# Minibinder variants against the Eurybiavirus antenna protein

Target, the Eurybiavirus antenna protein (possibly a single domain of it): MKKTLNDTFCEWFEGEFDNWTQAASNPTKWAHIIVKHEKISEYRYHTSSRYSYMDKPYREQTVDIEYVCPELIIVHNPACDIVFKWTGIYFEGESDPDCEWNGQPLESKARLYENEYHTWDVGYWEGSEGFFHFKKNV

Starting binder, 77 residues: GLEEFKELLQDPEFQEFIKNILKELIEEYGKEEVFEMLKEIFKEIFEDEDIDDKEILNLINAVFVPYNGKFPPADNQ

A model of the two together, with the target as the first chain:
């Protein structure tokens, strides 16, 4: 059976990722973070982010996935939708204009590749100067 | 030992202690010198633990997180 873009998104999105290469290159600037996308179903994931030295995540969410069409997928957080569009090579994500986090407006960008996941919360904290470069752990 | 140190890193009071020490060291020596000092300290303290360079860098990263005080939700979805 031919793999759809929706199947590809699920396959790429699921897993555990970290930014070790980035953190090791500039350890006083980039925290070493572990991101986990645990599949509950093709429509629902448990997501978490933690500092590598901490056992407990600093962020944990259950997100719902809306497959609008093969080239357009929406990841629904409670107050923040991330809209992913297929570029021909990877999925490019941007937060919806009404996206909020902890009651404050948030602009968030993402890139999803087969074995990489990049995220950038633009201006959310002092020193937010570019993408985290997460690589999928095998 | 190494595992005991990692448990201390979970503790907010220890994180505050480390933050204050790093603040003083960085003000006196600069961030780059403190980085090199921490490399040698962790090599010496954990000499018997067969610690490698990756683990040393990971520990240095961990102790700088409280000092910077501004680390992000990386998975903001």
């Amino acid at each position: 059976m031919k793999k759809t873009l929706n199947d590809t998104f699920c396959e790429w999105f699921e897993g555990e990722f970290d930014n070790w290469t980035q953190a090791a290159s500039n350890p006083t600037k980039w925290a070493h973070i572990i991101v986990k996308h645990e599949k509950i179903s093709e429509y629902r994931y448990h997501t978490s982010s933690r500092y590598s030295y901490m056992d407990k995540p600093y962020r944990e969410q259950t997100v719902d996935i809306e497959y609008v069409c093969p080239e357009l997928i929406i990841v629904h957080n409670p107050a923040c939708d991330i809209v992913f569009k297929w570029t021909g090579i990877y999925f490019e994500g941007e937060s919806d204009p009404d996206c909020e986090w902890n009651g404050q407006p948030l602009e968030s960008k993402a890139r999803l590749y087969e074995n990489e996941y990049h995220t950038w919360d633009v201006g959310y904290w002092e020193g937010s100067e570019g993408f985290f470069h997460f690589k999928k752990n095998v | 030992g190494l595992e005991e140190f990692k448990e201390l890193l979970q503790d907010p009071e220890f994180q505050e202690f480390i933050k204050n020490i790093l603040k003083e060291l960085i003000e006196e020596y600069g961030k780059e010198e403190v980085f090199e000092m921490l490399k040698e300290i962790f090599k010496e303290i954990f000499e018997d633990e067969d610690i490698d360079d990756k683990e040393i860098l990971n520990l240095i990263n961990a102790v700088f997180v409280p000092y910077n005080g501004k680390f992000p939700p990386a998975d903001n979805q």

All structures and effects on binding described here were computed, not measured in an experiment.

1. With D53E and G69D, the binder was predicted to grip the target better. Neither position, in helix 4 and the C-terminal loop respectively, made steady contact with the target before or after, so the contacts did not explain the gain. Both substitutions were carried into the parent sequence.

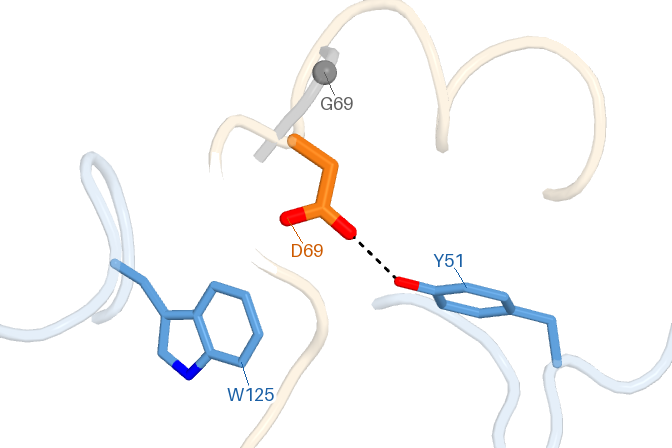
G69D near target Tyr51 and Trp125, with the old side chain gray, the new one orange and target residues blue. Only one of the repeated predictions is pictured each time, with dashes for its possible hydrogen bonds; the text follows the consensus of the predictions, so the two can differ.

2. In the model, F64V left the binder worse at binding the target. Binder Phe64, in helix 4, lay against target Thr28, as did its replacement. The short, branched valine probably covered that target loop less fully than the aromatic ring had. Phe64 stayed.

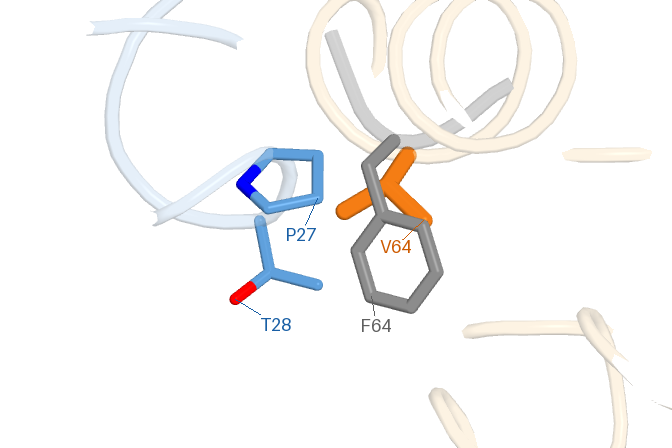
F64V beside target Pro27 and Thr28.

3. For predicted binding, F64M with F71E was detrimental, and the pair was dropped. Binder Met64 still met target Thr28, while loop residue 71 moved from target Tyr124 and Trp125 to Trp101. Binder Phe35, Asn58 and Val65 lost their packing against target Thr28, Trp20 and Tyr51, respectively. This suggested a wider loosening, though the variant could not separate the two substitutions.

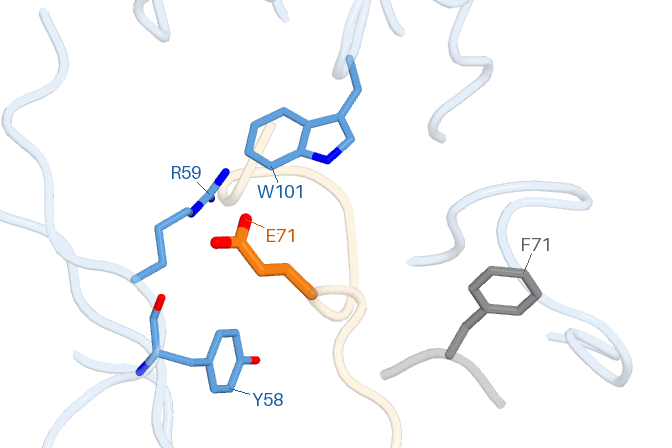
F71E with target Tyr58, Arg59 and Trp101, the old binder overlaid on the new pose.

4. Against the target, the L9V and F35Q form was predicted to perform worse than the parent sequence. Binder residue 9, in helix 1, only grazed target Tyr53 in either form. In helix 3, Gln35 kept the contacts of Phe35 with target Pro27 and Thr28, but a polar amide may suit a proline ring less well than phenylalanine does. Some new packing appeared elsewhere, but neither substitution was kept.

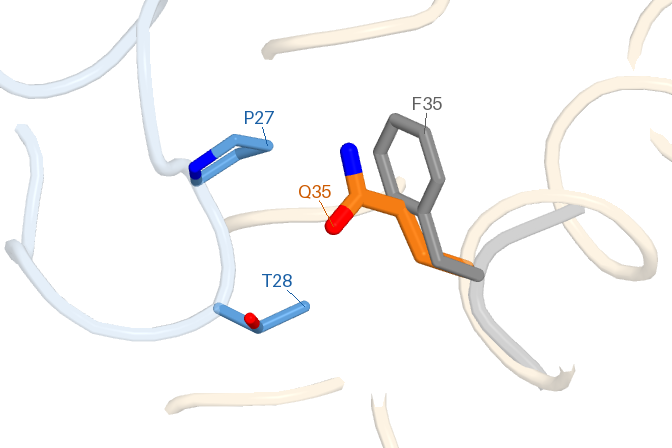
F35Q next to target Pro27 and Thr28.

5. With P73E and Q77M, the modelled grip was about the same. Binder Pro73 had rested on target Ile33, Tyr51, Trp125 and Phe132, whereas Glu73 lay against target Tyr58 and hydrogen bonded to Trp101. The binder's last residue went from brushing target Gln61 to packing against Val75 and Ile82. The loop seemed to trade one arrangement for a comparable one, and the parent sequence stood.

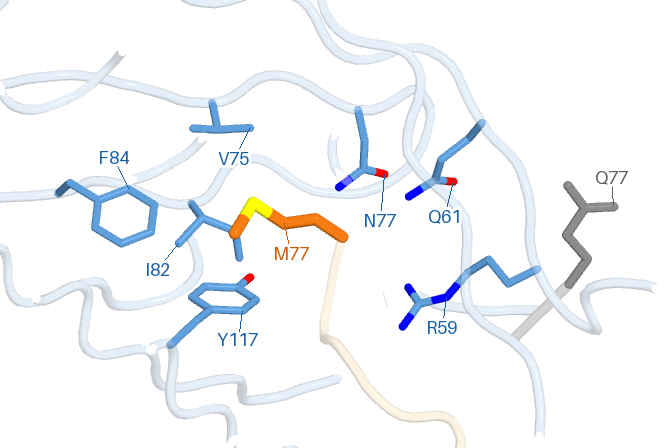
Q77M among target Arg59, Val75, Ile82 and neighbors, the old binder overlaid on the new pose.

6. In the model, L57M appeared to weaken binding. Binder Leu57, in helix 4, sat against target Trp20, but methionine met target Pro27 instead. Both side chains are hydrophobic, so shape probably mattered, with branched leucine fitting the indole better than a flexible chain. Leu57 was retained.

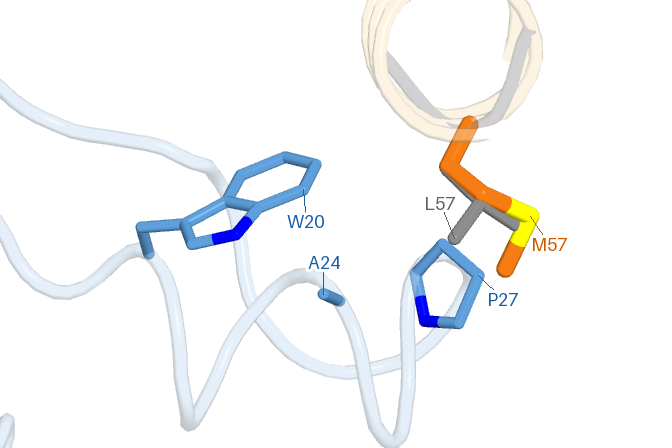
L57M with target Trp20, Ala24 and Pro27.

7. L57G with A74T was strongly detrimental to predicted binding and was discarded. Binder Leu57 had contacted target Trp20, and loop residue Ala74 target Asp121, but the variant could not be placed reliably on the target. Glycine removes the leucine side chain and tends to destabilize helices, a plausible cause, although Thr74 may have contributed.

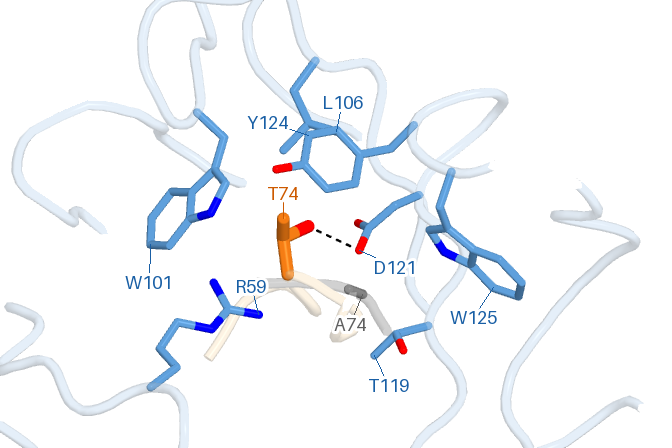
A74T with target Trp101, Asp121, Tyr124 and nearby residues.

8. The F35Y and L57Q form was predicted to perform far worse than the parent sequence, which stood. The original binder residues had covered target Pro27 and Thr28 (Phe35) and Trp20 (Leu57), and the new binding position was too uncertain to read contacts from. Both substitutions added polar groups at nonpolar contacts, so either could have been responsible.

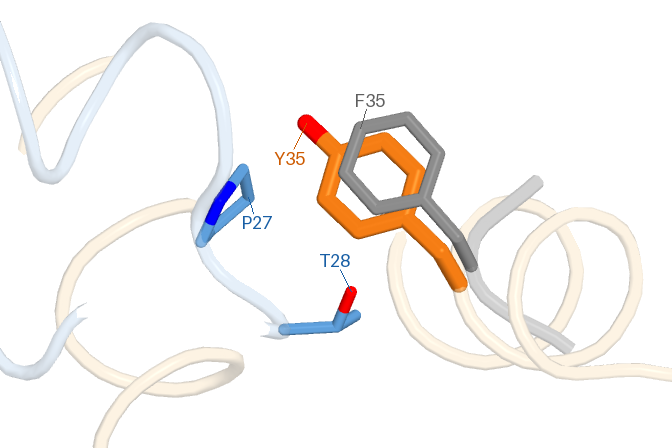
F35Y beside target Pro27 and Thr28.

9. With E3K and D75Y, the binder was expected to grip the target better. Binder residue 3, in helix 1, had no steady contact in either form. In the loop, Asp75 had formed a salt bridge with target Arg59. Tyr75 instead packed against target Asn77 and Leu106, hydrogen bonded to Asn77 and made a backbone hydrogen bond to Asp121. These contacts may have outweighed the lost charge pair, though D75Y was not tested alone. Both substitutions joined the parent sequence.

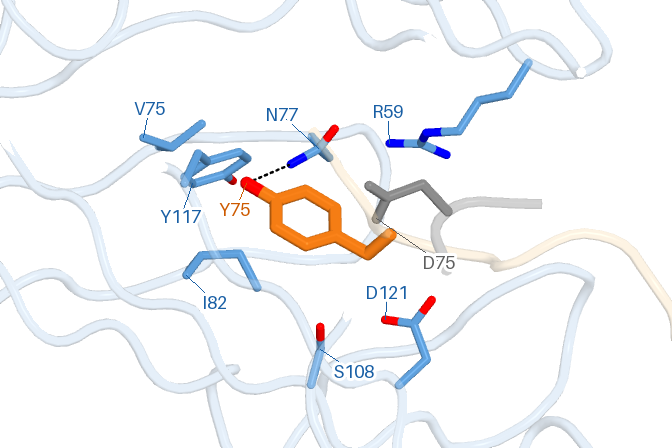
D75Y among target Arg59, Asn77, Asp121 and neighbors.

10. In the model, Q15E and Q77A left the binder no better or worse at binding, and were not adopted. In helix 2, binder Glu15 hydrogen bonded to target Tyr53, which Gln15 had only skimmed. Binder Ala77 gave up hydrogen bonds to target His37 and Asn77 and made one through its backbone to Tyr117. The effects may have been small or may have cancelled.

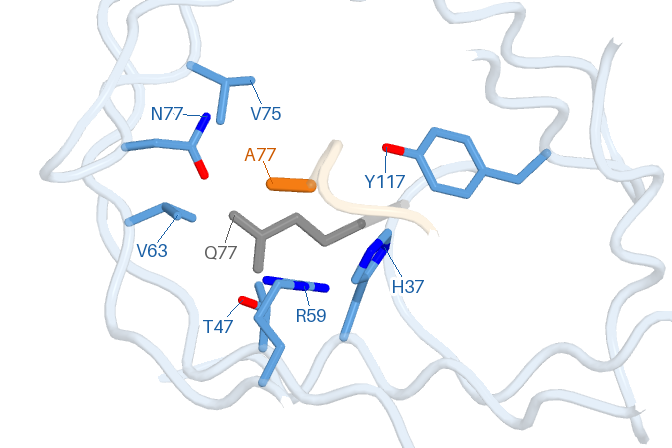
Q77A with target His37, Asn77, Tyr117 and surrounding residues.

11. For computed binding, P72I was neutral. Binder Pro72, in the loop, had leaned on target Tyr58, while isoleucine made only glancing contact with target Tyr58 and Trp125. Binder Tyr75 picked up target Cys80, perhaps in compensation. The proline did not appear essential, but it stayed.

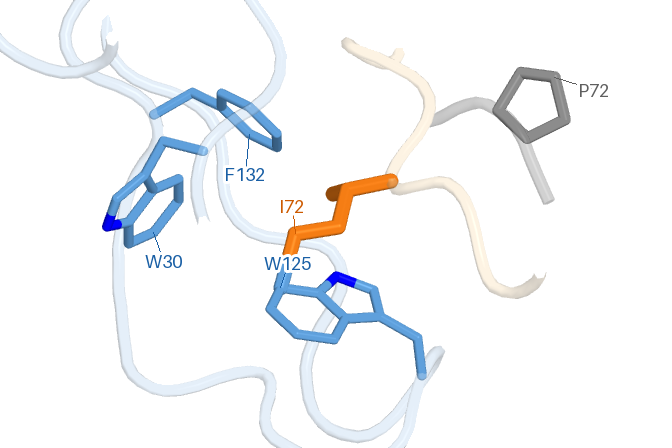
P72I with target Trp30, Trp125 and Phe132, the old binder overlaid on the new pose.

12. The A74Q form was predicted to perform worse than the parent sequence and was set aside. Binder Ala74 had touched target Tyr124, whereas glutamine reached Trp101. Binder Pro73 shifted from target Tyr58 to Trp125, and binder Tyr75 lost its backbone hydrogen bond to target Asp121. The larger side chain probably displaced its neighbors in the loop.

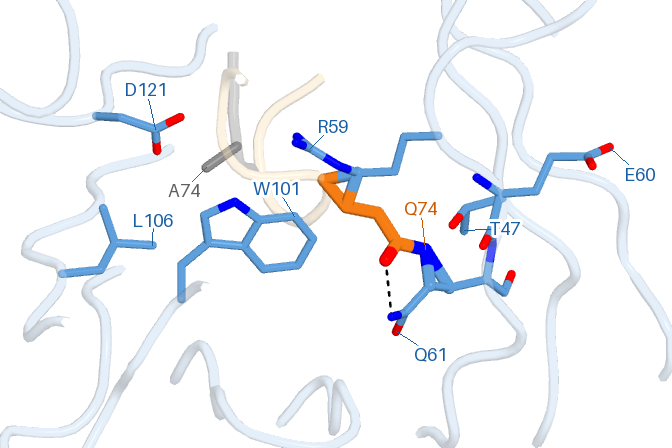
A74Q with target Arg59, Trp101, Asp121 and nearby residues.

13. With F64Q and N76S, the predicted grip was worse, so neither was kept. Binder Gln64 remained on target Thr28, but adjacent Val65 came away from target Tyr51 and Tyr53. Binder loop residue 76 exchanged target Tyr58 and Phe134 for packing on Ile82 and hydrogen bonds to Ser108 and Tyr117. N76S was not isolated, but the result matched the earlier replacements of Phe64.

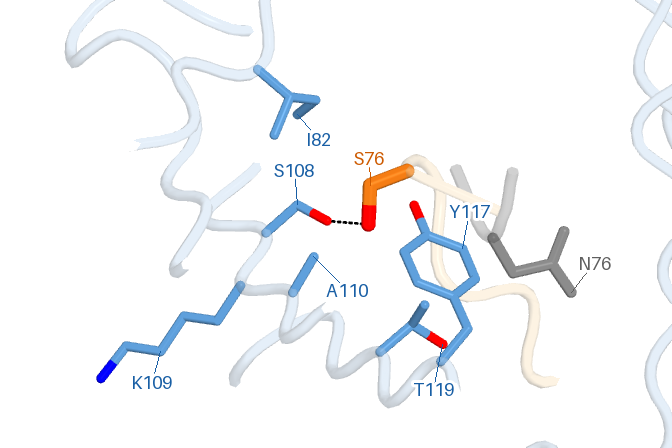
N76S with target Ile82, Ser108, Tyr117 and neighbors, the old binder overlaid on the new pose.

14. In the model, Y75T made little difference to binding. Binder Thr75 lost the tyrosine's contacts with target Asn77 and Leu106, but kept the backbone hydrogen bond to Asp121 and added side-chain bonds to Ser108 and Asp121. A small hydroxyl-bearing residue could apparently stand in for the ring. Tyr75 remained in the parent sequence.

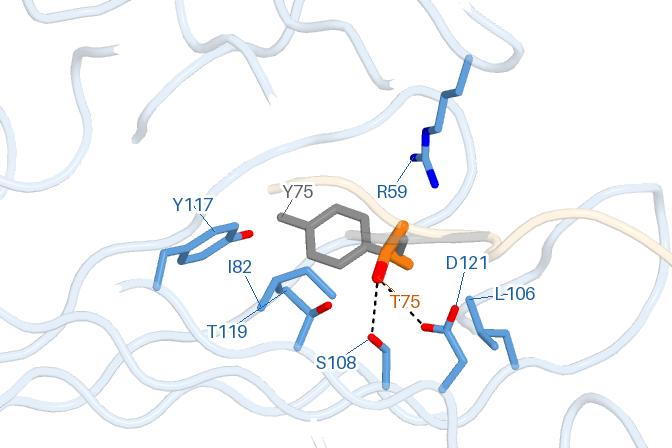
Y75T among target Leu106, Ser108, Asp121 and neighbors.

15. For predicted binding, A62G was severely detrimental. Binder Ala62, in helix 4, pressed against target Tyr53, which glycine hardly reached. Binder Gln10 also lost its hydrogen bonds to the backbone of target Tyr53 and Asp55, and binder Asn58 left target Trp20. The methyl group probably both seated the tyrosine and steadied the helix. Ala62 stayed.

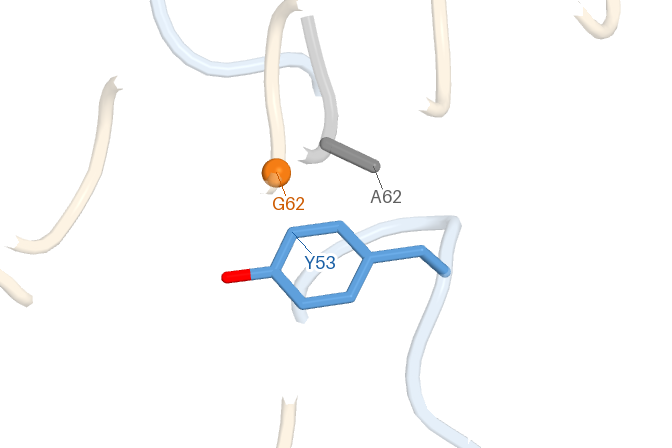
A62G beside target Tyr53.

16. Against the target, the N58F form was predicted to perform far better than the parent sequence. Binder Asn58, in helix 4, had packed against target Trp20 and hydrogen bonded to His32. Phenylalanine gave up that bond but spanned target Trp20, Ser52 and Tyr53. Burying a ring between two aromatic residues was probably worth much more than the polar contact. N58F was carried forward.

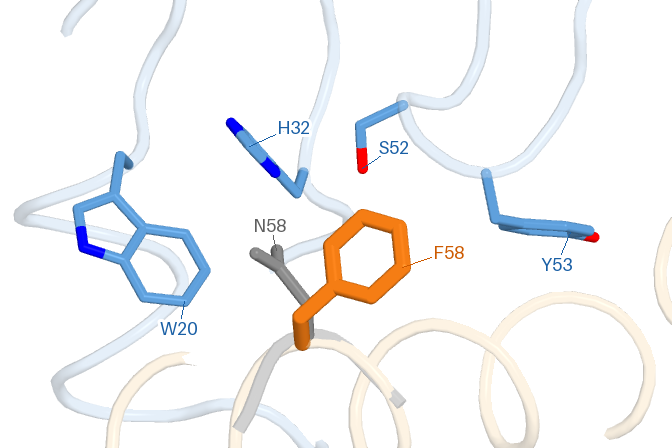
N58F with target Trp20, His32, Ser52 and Tyr53.

17. With K54A and A62Y, the binder was predicted to grip far worse, and both were rejected. In helix 4, Lys54 had lain against target Trp20 and Ala62 against target Tyr53; the variant had no dependable bound structure. Tyrosine may have been too bulky for the space alanine filled, though losing the lysine's long chain could also have mattered.

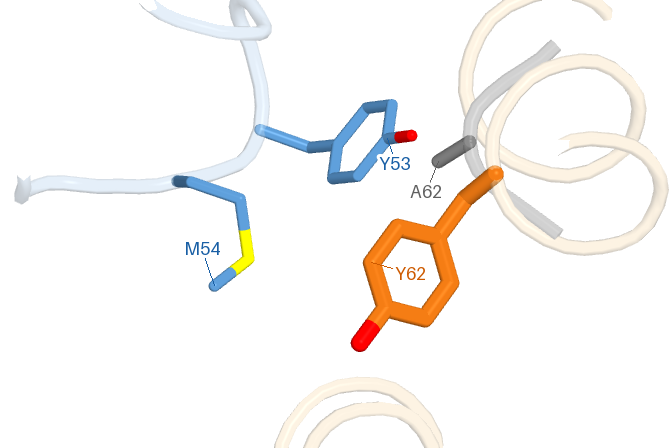
A62Y next to target Tyr53 and Met54.

18. In the model, F71E alone left binding about the same and was not kept. Binder Phe71 had contacted target Trp125, while glutamate only brushed Tyr51. Binder Pro73 left target Ile33 but gained a backbone hydrogen bond to target Arg59. This tolerance pointed toward F64M as the cause of the loss in variant 3, although the parent sequence had since changed.

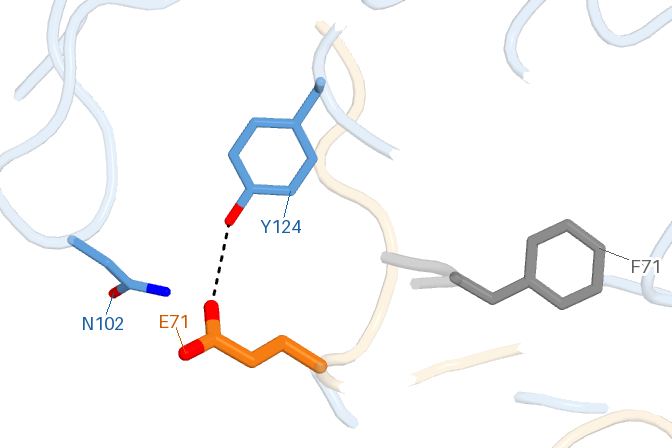
F71E with target Asn102 and Tyr124, the old binder overlaid on the new pose.

19. For computed binding, A62T with Y75R was highly detrimental, and the pair was dropped. Binder Thr62 still met target Tyr53, but binder Gln10 lost its hydrogen bond to that residue's backbone while gaining one to target Asp55. Binder Tyr75 had engaged target Arg59, Asn77, Cys80, Trp101, Leu106 and Asp121, whereas arginine made only faint contacts. Crowding by the branched threonine and repulsion from target Arg59 were both plausible causes.

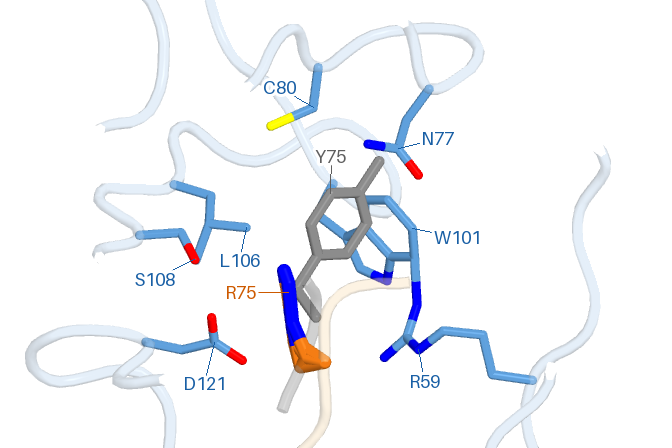
Y75R among target Arg59, Trp101, Asp121 and neighbors.

The best design was variant 16, carrying E3K, D53E, N58F, G69D and D75Y. It had a confidently modelled interface and was predicted to bind far better than the starting binder.

Final binder: GLKEFKELLQDPEFQEFIKNILKELIEEYGKEEVFEMLKEIFKEIFEDEDIDEKEILFLINAVFVPYNDKFPPAYNQ

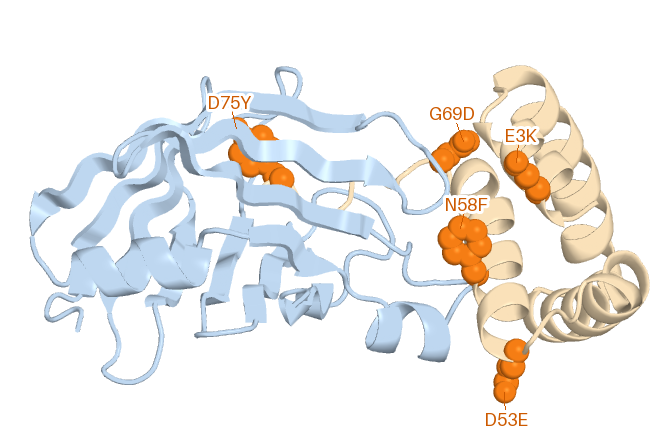
The final complex, with the target pale blue, the binder pale orange and side chains that differ from the start as orange spheres.

Overall, the predictions favored close nonpolar packing of binder helix 4 against target Trp20, Pro27, Thr28 and Tyr53. In the binder, this meant phenylalanine at 58 to bridge target Trp20 and Tyr53, leucine at 57, alanine at 62 and phenylalanine at 64, probably supported by Phe35 from helix 3. Binder Gln10, Asn61 and Asn68 hydrogen bonded to the target backbone and Val65 packed against target Tyr51 and Tyr53, but these four were never varied.

The binder's C-terminal loop was more forgiving in the models. Position 75 accepted tyrosine or threonine, each hydrogen bonded to target Asp121, and substitutions at 71, 72, 73 and 77 could be neutral. The predictions argued against replacing binder Leu57 or Phe64, putting glycine at 62 or putting glutamine at 74. Larger residues at 62, polar ones at 35 and arginine at 75 also looked unfavorable, although they were tried only in pairs.